A lone tryptophan, set in a loop, marks the patch of human galectin-12 that concerns us here. We'll follow a series of nanobody variants against this target, comparing each with the best so far, our working design. Every complex is a computed model, and every outcome is a prediction rather than a measurement.

Here is the target: MSQPSGGRAPGTRIYSWSCPTVMSPGEKLDPIPDSFILQPPVFHPVVPYVTTIFGGLHAGKMVMLQGVVPLDAHRFQVDFQCGCSLCPRPDIAFHFNPRFHTTKPHVICNTLHGGRWQREARWPHLALRRGSSFLILFLFGNEEVKVSVNGQHFLHFRYRLPLSHVDTLGIFGDILVEAVGFLNINPFVEGSREYPAGHPFLLMSPRLEVPCSHALPQGLSPGQVIIVRGLVLQEPKHFTVSLRDQAAHAPVTLRASFADRTLAWISRWGQKKLISAPFLFYPQRFFEVLLLFQEGGLKLALNGQGLGATSMNQQALEQLRELRISGSVQLYCVHS

And here is the starting nanobody, numbered sequentially along its chain, as is the target: QVQLQESGGGLVQPGGSLRLSCAASGFTFEDSTMYWVRQAPEKGLEWVSDIYSSGSETGYKDSVKGRFTVSRDNAKNTLYLQMNSLKPEDAAQYYCARNSYDFYPGKNWFDVRGQGTQVTVSS

Predicted structure:
């Protein structure tokens, strides 16, 4: 009972539990630097689910699970592994194992190294409940992973194996998975080990309507981050992220144009300023646009990389009332 | 190879006491959370108590709290369950168990357990 996963990045290729290692032949895409390739989310994977983590793990990465704990659940586990072999078993840098006893739910965390389980870490208060939906976020820092459940910090686990060796995610047991997300920590906060402020809903199922309008009733202030996550359509022409004031003027618009492969700021008066960066939008690929509001302007990050800024006076920022996304995209997340 | 051997069961009158022991070998006992579970005839396994690797934290099913005491001696690789004020509903086969890390064979996380020891409570 295996699912083909052809077209995934080279290295570990999870086709079934017997880990295939060969890329599909014949399909070539225009080159995008590896540091800009963003792993798309997976919706409703069948458990047991094992997949490659594109580029492996490093500090600054996050993994998100959305799902439901079944009413009759006994346990499930999430394993961050060094490889996908069944025999010998791969090292497991971080084993996360919620257990649903009738009266004392708890979590066991551990590491498997050289075929041997190491010292258990036990967490006696489990925030997950049978029959309930959940959002779990694994935030990988420099020396430890932090885990949140439903927007609240739950536990931390210091690495016992190098994080850089982890390239595989495994999900097993009594869990119904709605979505798996592969995300970056907010690139505008240097060295952060904290969860993102406001802990946004990261993925939507079903998809958001496009064009999408999102109200900003109090405008925007320094420190706020707008998050847009989606998928570029198959034959894209352009898309825009526009910020509009009460008069429906758009003082700033981010425009991606596929015909000439440009990313630009468009002013209220239609003046175009090209962003000097690789064009990172590609048909049928996942993207993430972050806009940080700061005194005097906006900063842009695309696919976890800071790309540029545009100036805008503080009073104009405070007068913004609407975020609008339109064009050749599907949207999974719009958050302010 | 992991081995768990329970002992100390027997027949006791209601209100009586028994002390169960579990000898462990084949794994690093002092690094593992240990469990007591029980099974009455034609019923599933029921968690009774657990104890953290250091012995510093314990847990009990509500129906046995105050009557049962779990303890461990890491130097002797031995787990204990002191059962006081026994009731007819406590009658069962009692097992000590270790955390099972093998997930693929099924859902039973107590499948690393001994043969058990029978506790019978009758008036």
């Amino acid at each position: 009972m295996s699912q083909p996963s052809g077209g995934r990045a080279p290295g570990t290729r999870i086709y079934s539990w017997s880990c295939p290692t060969v890329m599909s032949p014949g399909e070539k895409l225009d080159p995008i630097p590896d540091s800009f390739i963003l792993q798309p989310p997976v919706f409703h994977p069948v458990v047991p689910y094992v997949t490659t983590i594109f580029g492996g793990l490093h500090a600054g990465k996050m993994v998100m699970l959305q799902g439901v704990v079944p009413l009759d659940a006994h346990r499930f586990q999430v394993d961050f592994q060094c490889g996908c072999s069944l025999c010998p078993r791969p090292d497991i840098a971080f084993h996360f194992n919620p257990r649903f006893h009738t009266t004392k739910p708890h979590v066991i965390c551990n590491t498997l190294h050289g075929g041997r389980w190491q010292r258990e870490a036990r967490w006696p208060h489990l925030a997950l409940r049978r029959g309930s939906s959940f959002l779990i976020l694994f935030l990988f820092g420099n020396e430890e992973v932090k885990v949140s459940v439903n927007g609240q910090h739950f536990l931390h686990f210091r690495y016992r194996l190098p994080l850089s060796h982890v390239d595989t995610l495994g999900i097993f047991g009594d869990i119904l998975v709605e979505a798996v997300g592969f995300l970056n920590i907010n690139p505008f906060v240097e060295g952060s080990r904290e969860y993102p402020a406001g802990h946004p809903f990261l993925l939507m199922s079903p998809r958001l309507e496009v064009p999408c309008s999102h109200a900003l009733p109090q405008g925007l202030s320094p420190g706020q981050v707008i998050i847009v996550r989606g998928l570029v359509l198959q034959e894209p022409k352009h898309f825009t992220v526009s910020l509009r004031d009460q008069a429906a003027h758009a003082p700033v618009t981010l425009r991606a144009s596929f015909a000439d492969r440009t990313l630009a700021w468009i002013s209220r008066w239609g003046q175009k300023k090209l962003i000097s960066a690789p064009f990172l939008f590609y048909p049928q690929r996942f993207f993430e646009v972050l806009l940080l509001f700061q005194e005097g302007g906006l900063k842009l990050a695309l696919n976890g990389q800071g790309l540029g800024a545009t100036s805008m006076n503080q009073q104009a920022l405070e007068q913004l009332r609407e975020l609008r996304i339109s064009g050749s995209v599907q949207l999974y997340c719009v958050h302010s | 190879q992991v081995q768990l051997q329970e002992s100390g069961g027997g027949l006791v009158q209601p209100g009586g006491s028994l002390r169960l022991s579990c000898a462990a070998s084949g794994f690093t006992f002092e690094d593992s959370t240990m469990y007591w579970v029980r099974q009455a005839p034609e019923k599933g396994l029921e968690w009774v108590s657990d104890i953290y690797s250091s012995g510093s934290e314990t847990g009990y099913k509500d129906s046995v709290k105050g009557r049962f005491t779990v303890s461990r001696d890491n130097a002797k690789n031995t787990l204990y369950l002191q059962m006081n004020s026994l009731k007819p509903e406590d009658a069962a086969q009692y097992y000590c168990a270790r955390n099972s890390y093998d997930f693929y064979p099924g859902k039973n996380w107590f499948d690393v357990r001994g043969q058990g020891t029978q506790v019978t409570v009758s008036s």

## Round 1: E57Y/Y101D

E57Y/Y101D leaves the binder's predicted hold on the target looser than at the start. CDR2 loses an acid and CDR3 gains one, but neither design settles into a reliable pose, so contacts can't tell us why. We keep the starting sequence.

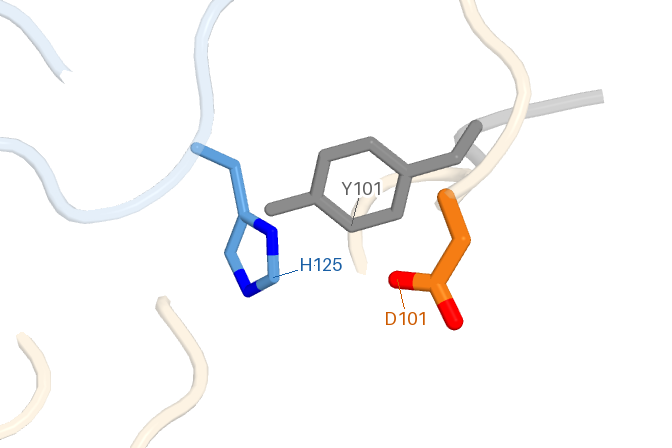
Y101D near target H125, with the old binder overlaid on the new pose, the old side chain gray, the new one orange and the target blue. Here and below, any dashes link polar atoms that lie close in one sampled model; some don't hold up in repeat predictions, and the text doesn't count them.

## Round 2: E57D/F103Y

Judged against the working design, the E57D/F103Y variant's modelled hold is firmer, and now we have a pose to inspect. In CDR2, D57 forms salt bridges with the target's K104 and R122. In CDR3, Y103 rests against target G173. Either mutation could be responsible, and we carry both forward.

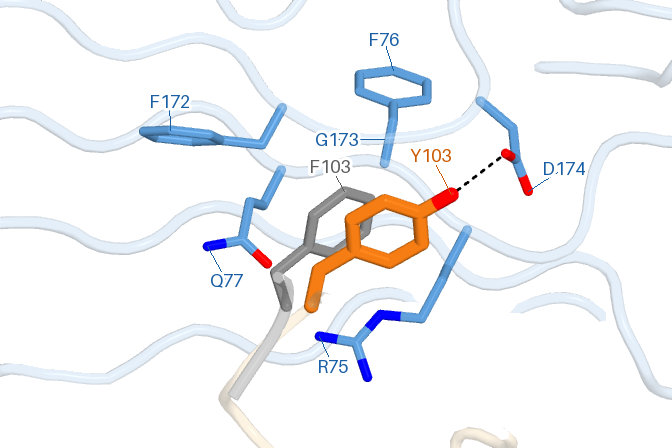
F103Y beside target Q77, F172 and G173.

## Round 3: D31L/Y103F

In the D31L/Y103F variant, the predicted interaction is greatly weakened. D31, in CDR1, ordinarily makes a salt bridge with target R119, which leucine cannot do, while position 103 loses its hydroxyl. The binder's placement becomes uncertain, and we can't divide the blame.

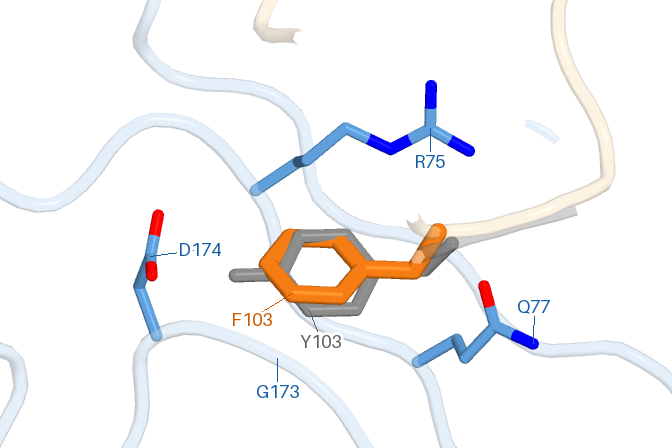
Y103F with target R75, Q77, G173 and D174.

## Round 4: S53E/Y103F

S53E/Y103F leaves the computed hold far looser, again without a dependable pose. S53, in CDR2, has no consistent target partner in the working design. Glutamate's added bulk and charge may be unwelcome, but the missing hydroxyl at 103 could equally matter.

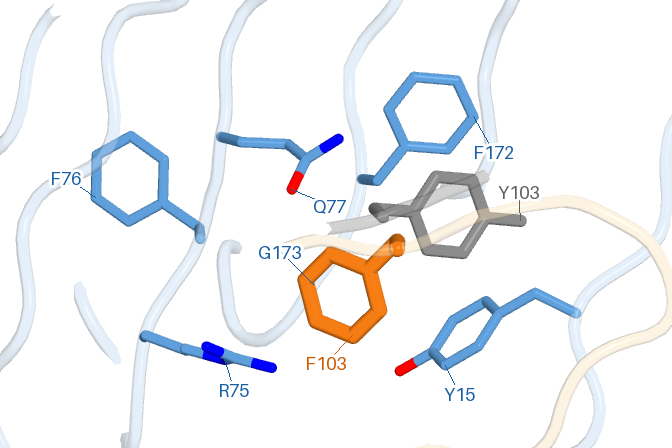
Y103F near target Q77, F172 and G173, with the old binder overlaid on the new pose.

## Round 5: T33A/S100Q

Against the working design, the T33A/S100Q variant's predicted hold is much looser. T33, in CDR1, hydrogen-bonds to target E120 through both side chain and backbone, and alanine lacks its hydroxyl. In CDR3, the backbone of S100 bonds to target R75 and R99, an arrangement that a longer glutamine might disturb. Without a trustworthy new pose, both explanations remain guesses.

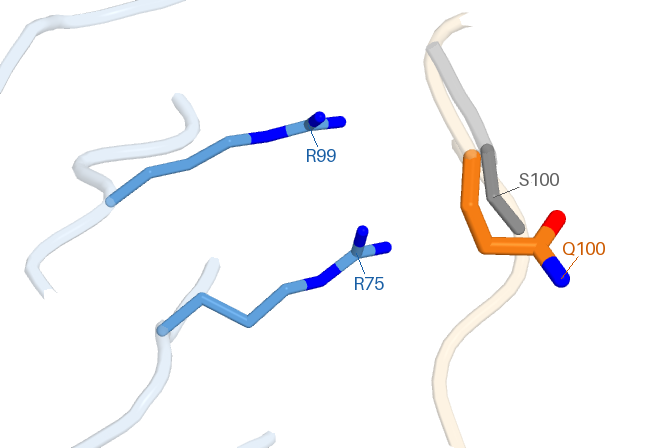
S100Q with target R75 and R99.

## Round 6: Y103T

In the Y103T variant, the modelled interaction is weakened, and the pose is uncertain. Here position 103 changes alone. Threonine offers a hydroxyl but no ring to lay against target G173, which suggests that tyrosine's size and reach matter.

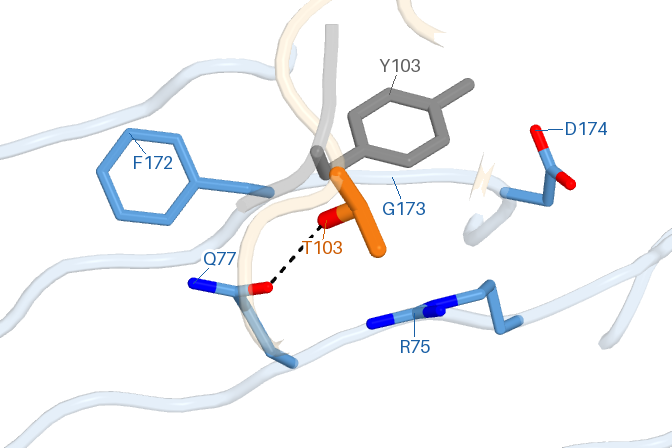
Y103T beside target Q77, F172 and G173.

## Round 7: D31E/Y103F

D31E/Y103F leaves the expected hold far looser, with no clear placement. Notice how mild these mutations look: the acid facing target R119 grows by one carbon, and the ring on target G173 loses a hydroxyl. Three large losses now share Y103F, which makes it a suspect, although none isolates it.

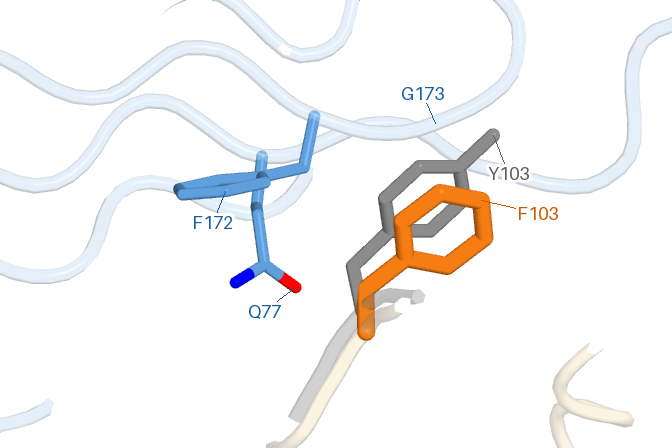
Y103F near target Q77, F172 and G173, with the old binder superimposed on the new pose.

## Round 8: G59Y/N99D

Compared with the working design, the G59Y/N99D variant's predicted hold is far firmer. In CDR2, a glycine with no lasting contact becomes a tyrosine that lies against target T102 and H106 and hydrogen-bonds to R122. In CDR3, the binder's N99 offers a hydrogen bond to the target's R99, whereas D99 forms salt bridges with both that arginine and R75. This pairing plausibly outweighs repulsion from target E120 nearby.

The binder also shifts. Its D50 trades a salt bridge with target R122 for a hydrogen bond to H101, its Y52 gains bonds to target R99 and H106, and its D57 releases target K104. We can't credit either mutation alone, and both join the working design.

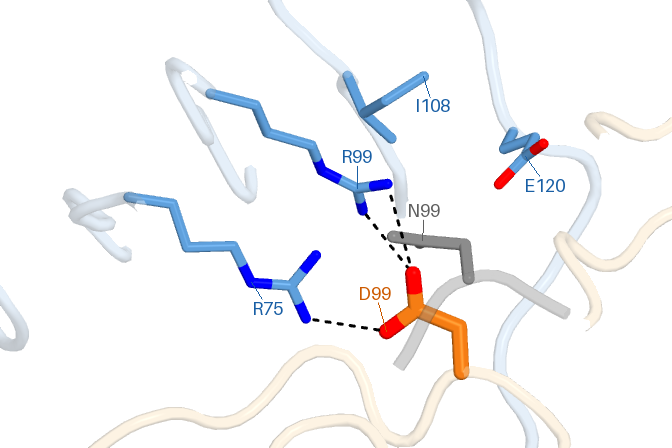
N99D among target R75, R99, I108 and E120.

## Round 9: Y59G/D99H

In the Y59G/D99H variant, the computed interaction is sharply weakened. Glycine gives up the tyrosine's contacts, and the pose moves. Histidine still touches and hydrogen-bonds to target R75, R99 and H101, but it has no negative charge for the arginines. The lost ring, the lost salt bridges or both may account for the drop.

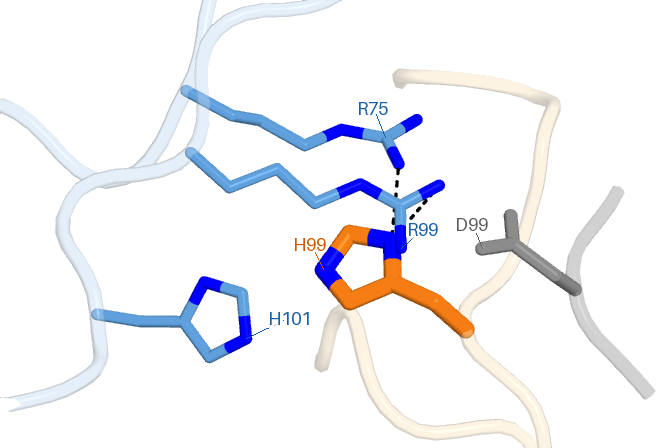
D99H with target R75, R99 and H101.

## Round 10: Y52E

Y52E leaves the predicted hold much looser. This CDR2 tyrosine nestles against target H106, I108 and R122 and hydrogen-bonds to R99 and H106. Glutamate merely grazes R122. Even near arginines, then, an acid seems a poor substitute for a well-seated ring.

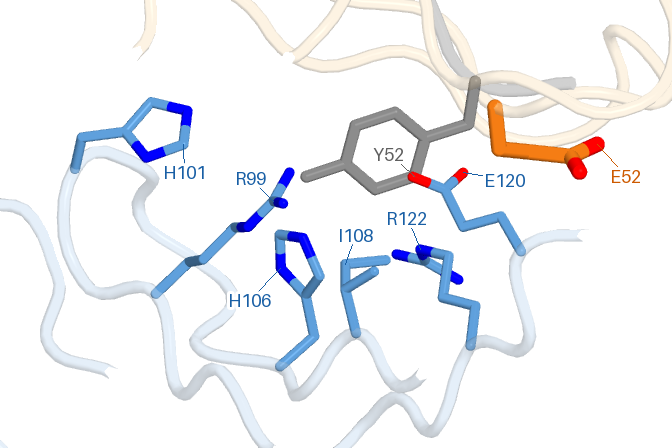
Y52E among target R99, H106, I108 and R122.

## Round 11: S32W

Judged against the working design, the S32W variant's modelled hold is looser. In CDR1, serine only brushes target E120, while the new ring reaches W117, the target tryptophan we began with. Other contacts form too, but the binder loses D31's packing against target R119, Y52's bond to target R99 and S100's backbone bond to W117. Perhaps the bulky ring costs its neighbours more than it contributes.

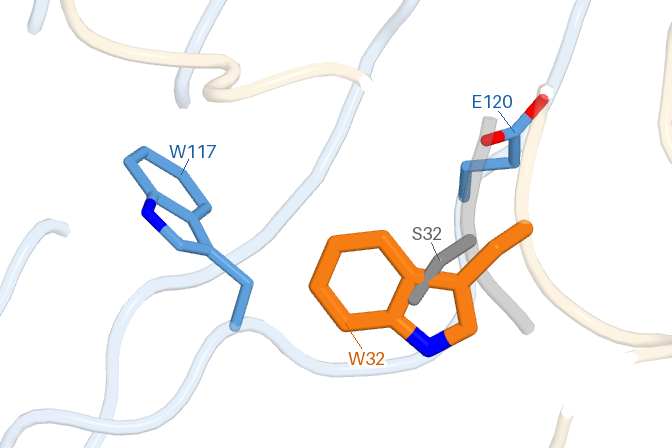
S32W with target W117 and E120.

## Round 12: S32Y

In the S32Y variant, the predicted interaction is strengthened. Like tryptophan, tyrosine meets target W117, as does the binder's D102, and some contacts lapse, again including Y52's bond to target R99. This time, however, the binder keeps D31's packing and S100's backbone bond. The smaller ring apparently fits with less disruption, and we carry it forward.

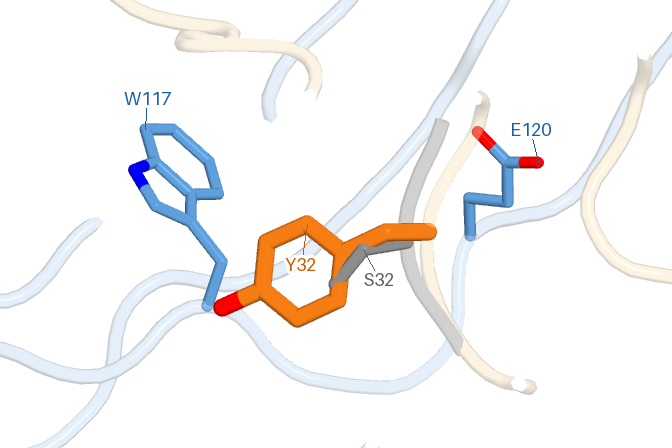
S32Y with target W117 and E120.

## Round 13: Y101H

Y101H leaves the computed hold looser. At this CDR3 position, histidine keeps the backbone bond to target H95 and still touches W117 and E120. It loses tyrosine's contact with target I108 and its hydrogen bond to E120, probably for lack of reach. The binder's Y32 also comes away from W117.

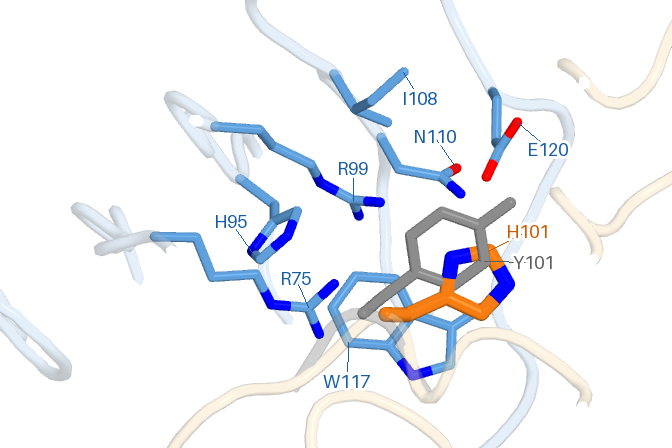
Y101H among target H95, I108, W117 and E120.

## Round 14: Y32M/W109F

Beside the working design, the Y32M/W109F variant's expected hold is far looser. Methionine lies against target E120 instead of W117. In CDR3, phenylalanine still touches target R75, but loses tryptophan's contact with H74 and the backbone bond to R75. The whole pose shifts, and we can't separate the two effects.

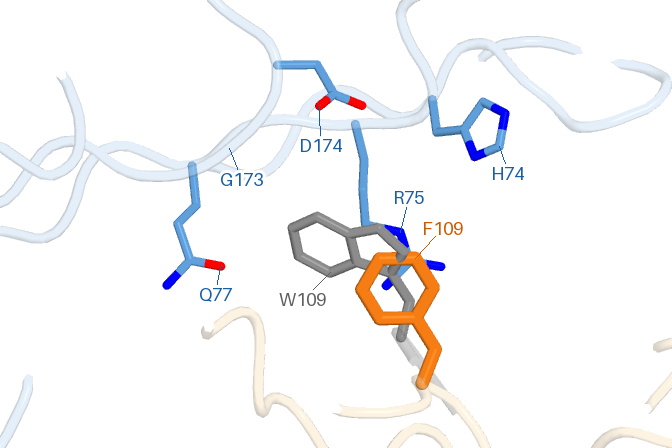
W109F near target H74, R75 and Q77.

## What the predictions favor

The best design overall comes from round 12 and carries S32Y/E57D/G59Y/N99D/F103Y. Its interface is confidently modelled, and its predicted binding is far better than that of the start.

Its sequence is: QVQLQESGGGLVQPGGSLRLSCAASGFTFEDYTMYWVRQAPEKGLEWVSDIYSSGSDTYYKDSVKGRFTVSRDNAKNTLYLQMNSLKPEDAAQYYCARDSYDYYPGKNWFDVRGQGTQVTVSS

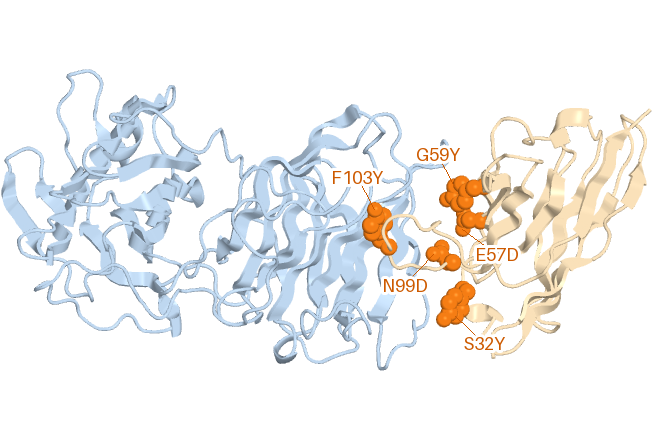
The final complex, with the target pale blue, the binder pale orange and side chains that differ from the start as orange spheres.

So what does this target want? The predictions favor acids placed against its arginines: binder D99 with R75 and R99, D57 with R122, and D31 with R119. They also favor tyrosines: binder Y32 on W117, Y52 on I108 and R122, Y101 across I108, W117 and E120, and Y103 on F172 and G173. Single mutations support those four rings. The evidence for the acids, and for the binder's T33, Y59 and W109, comes from contacts and paired mutations, so it is less certain.

On the binder, the models argue against glutamate at 52, tryptophan at 32, histidine at 101 and threonine at 103, and they cast suspicion on phenylalanine there too. They favor charge where it can form a salt bridge without sacrificing packing, and rings large enough to reach the target without unsettling their neighbours.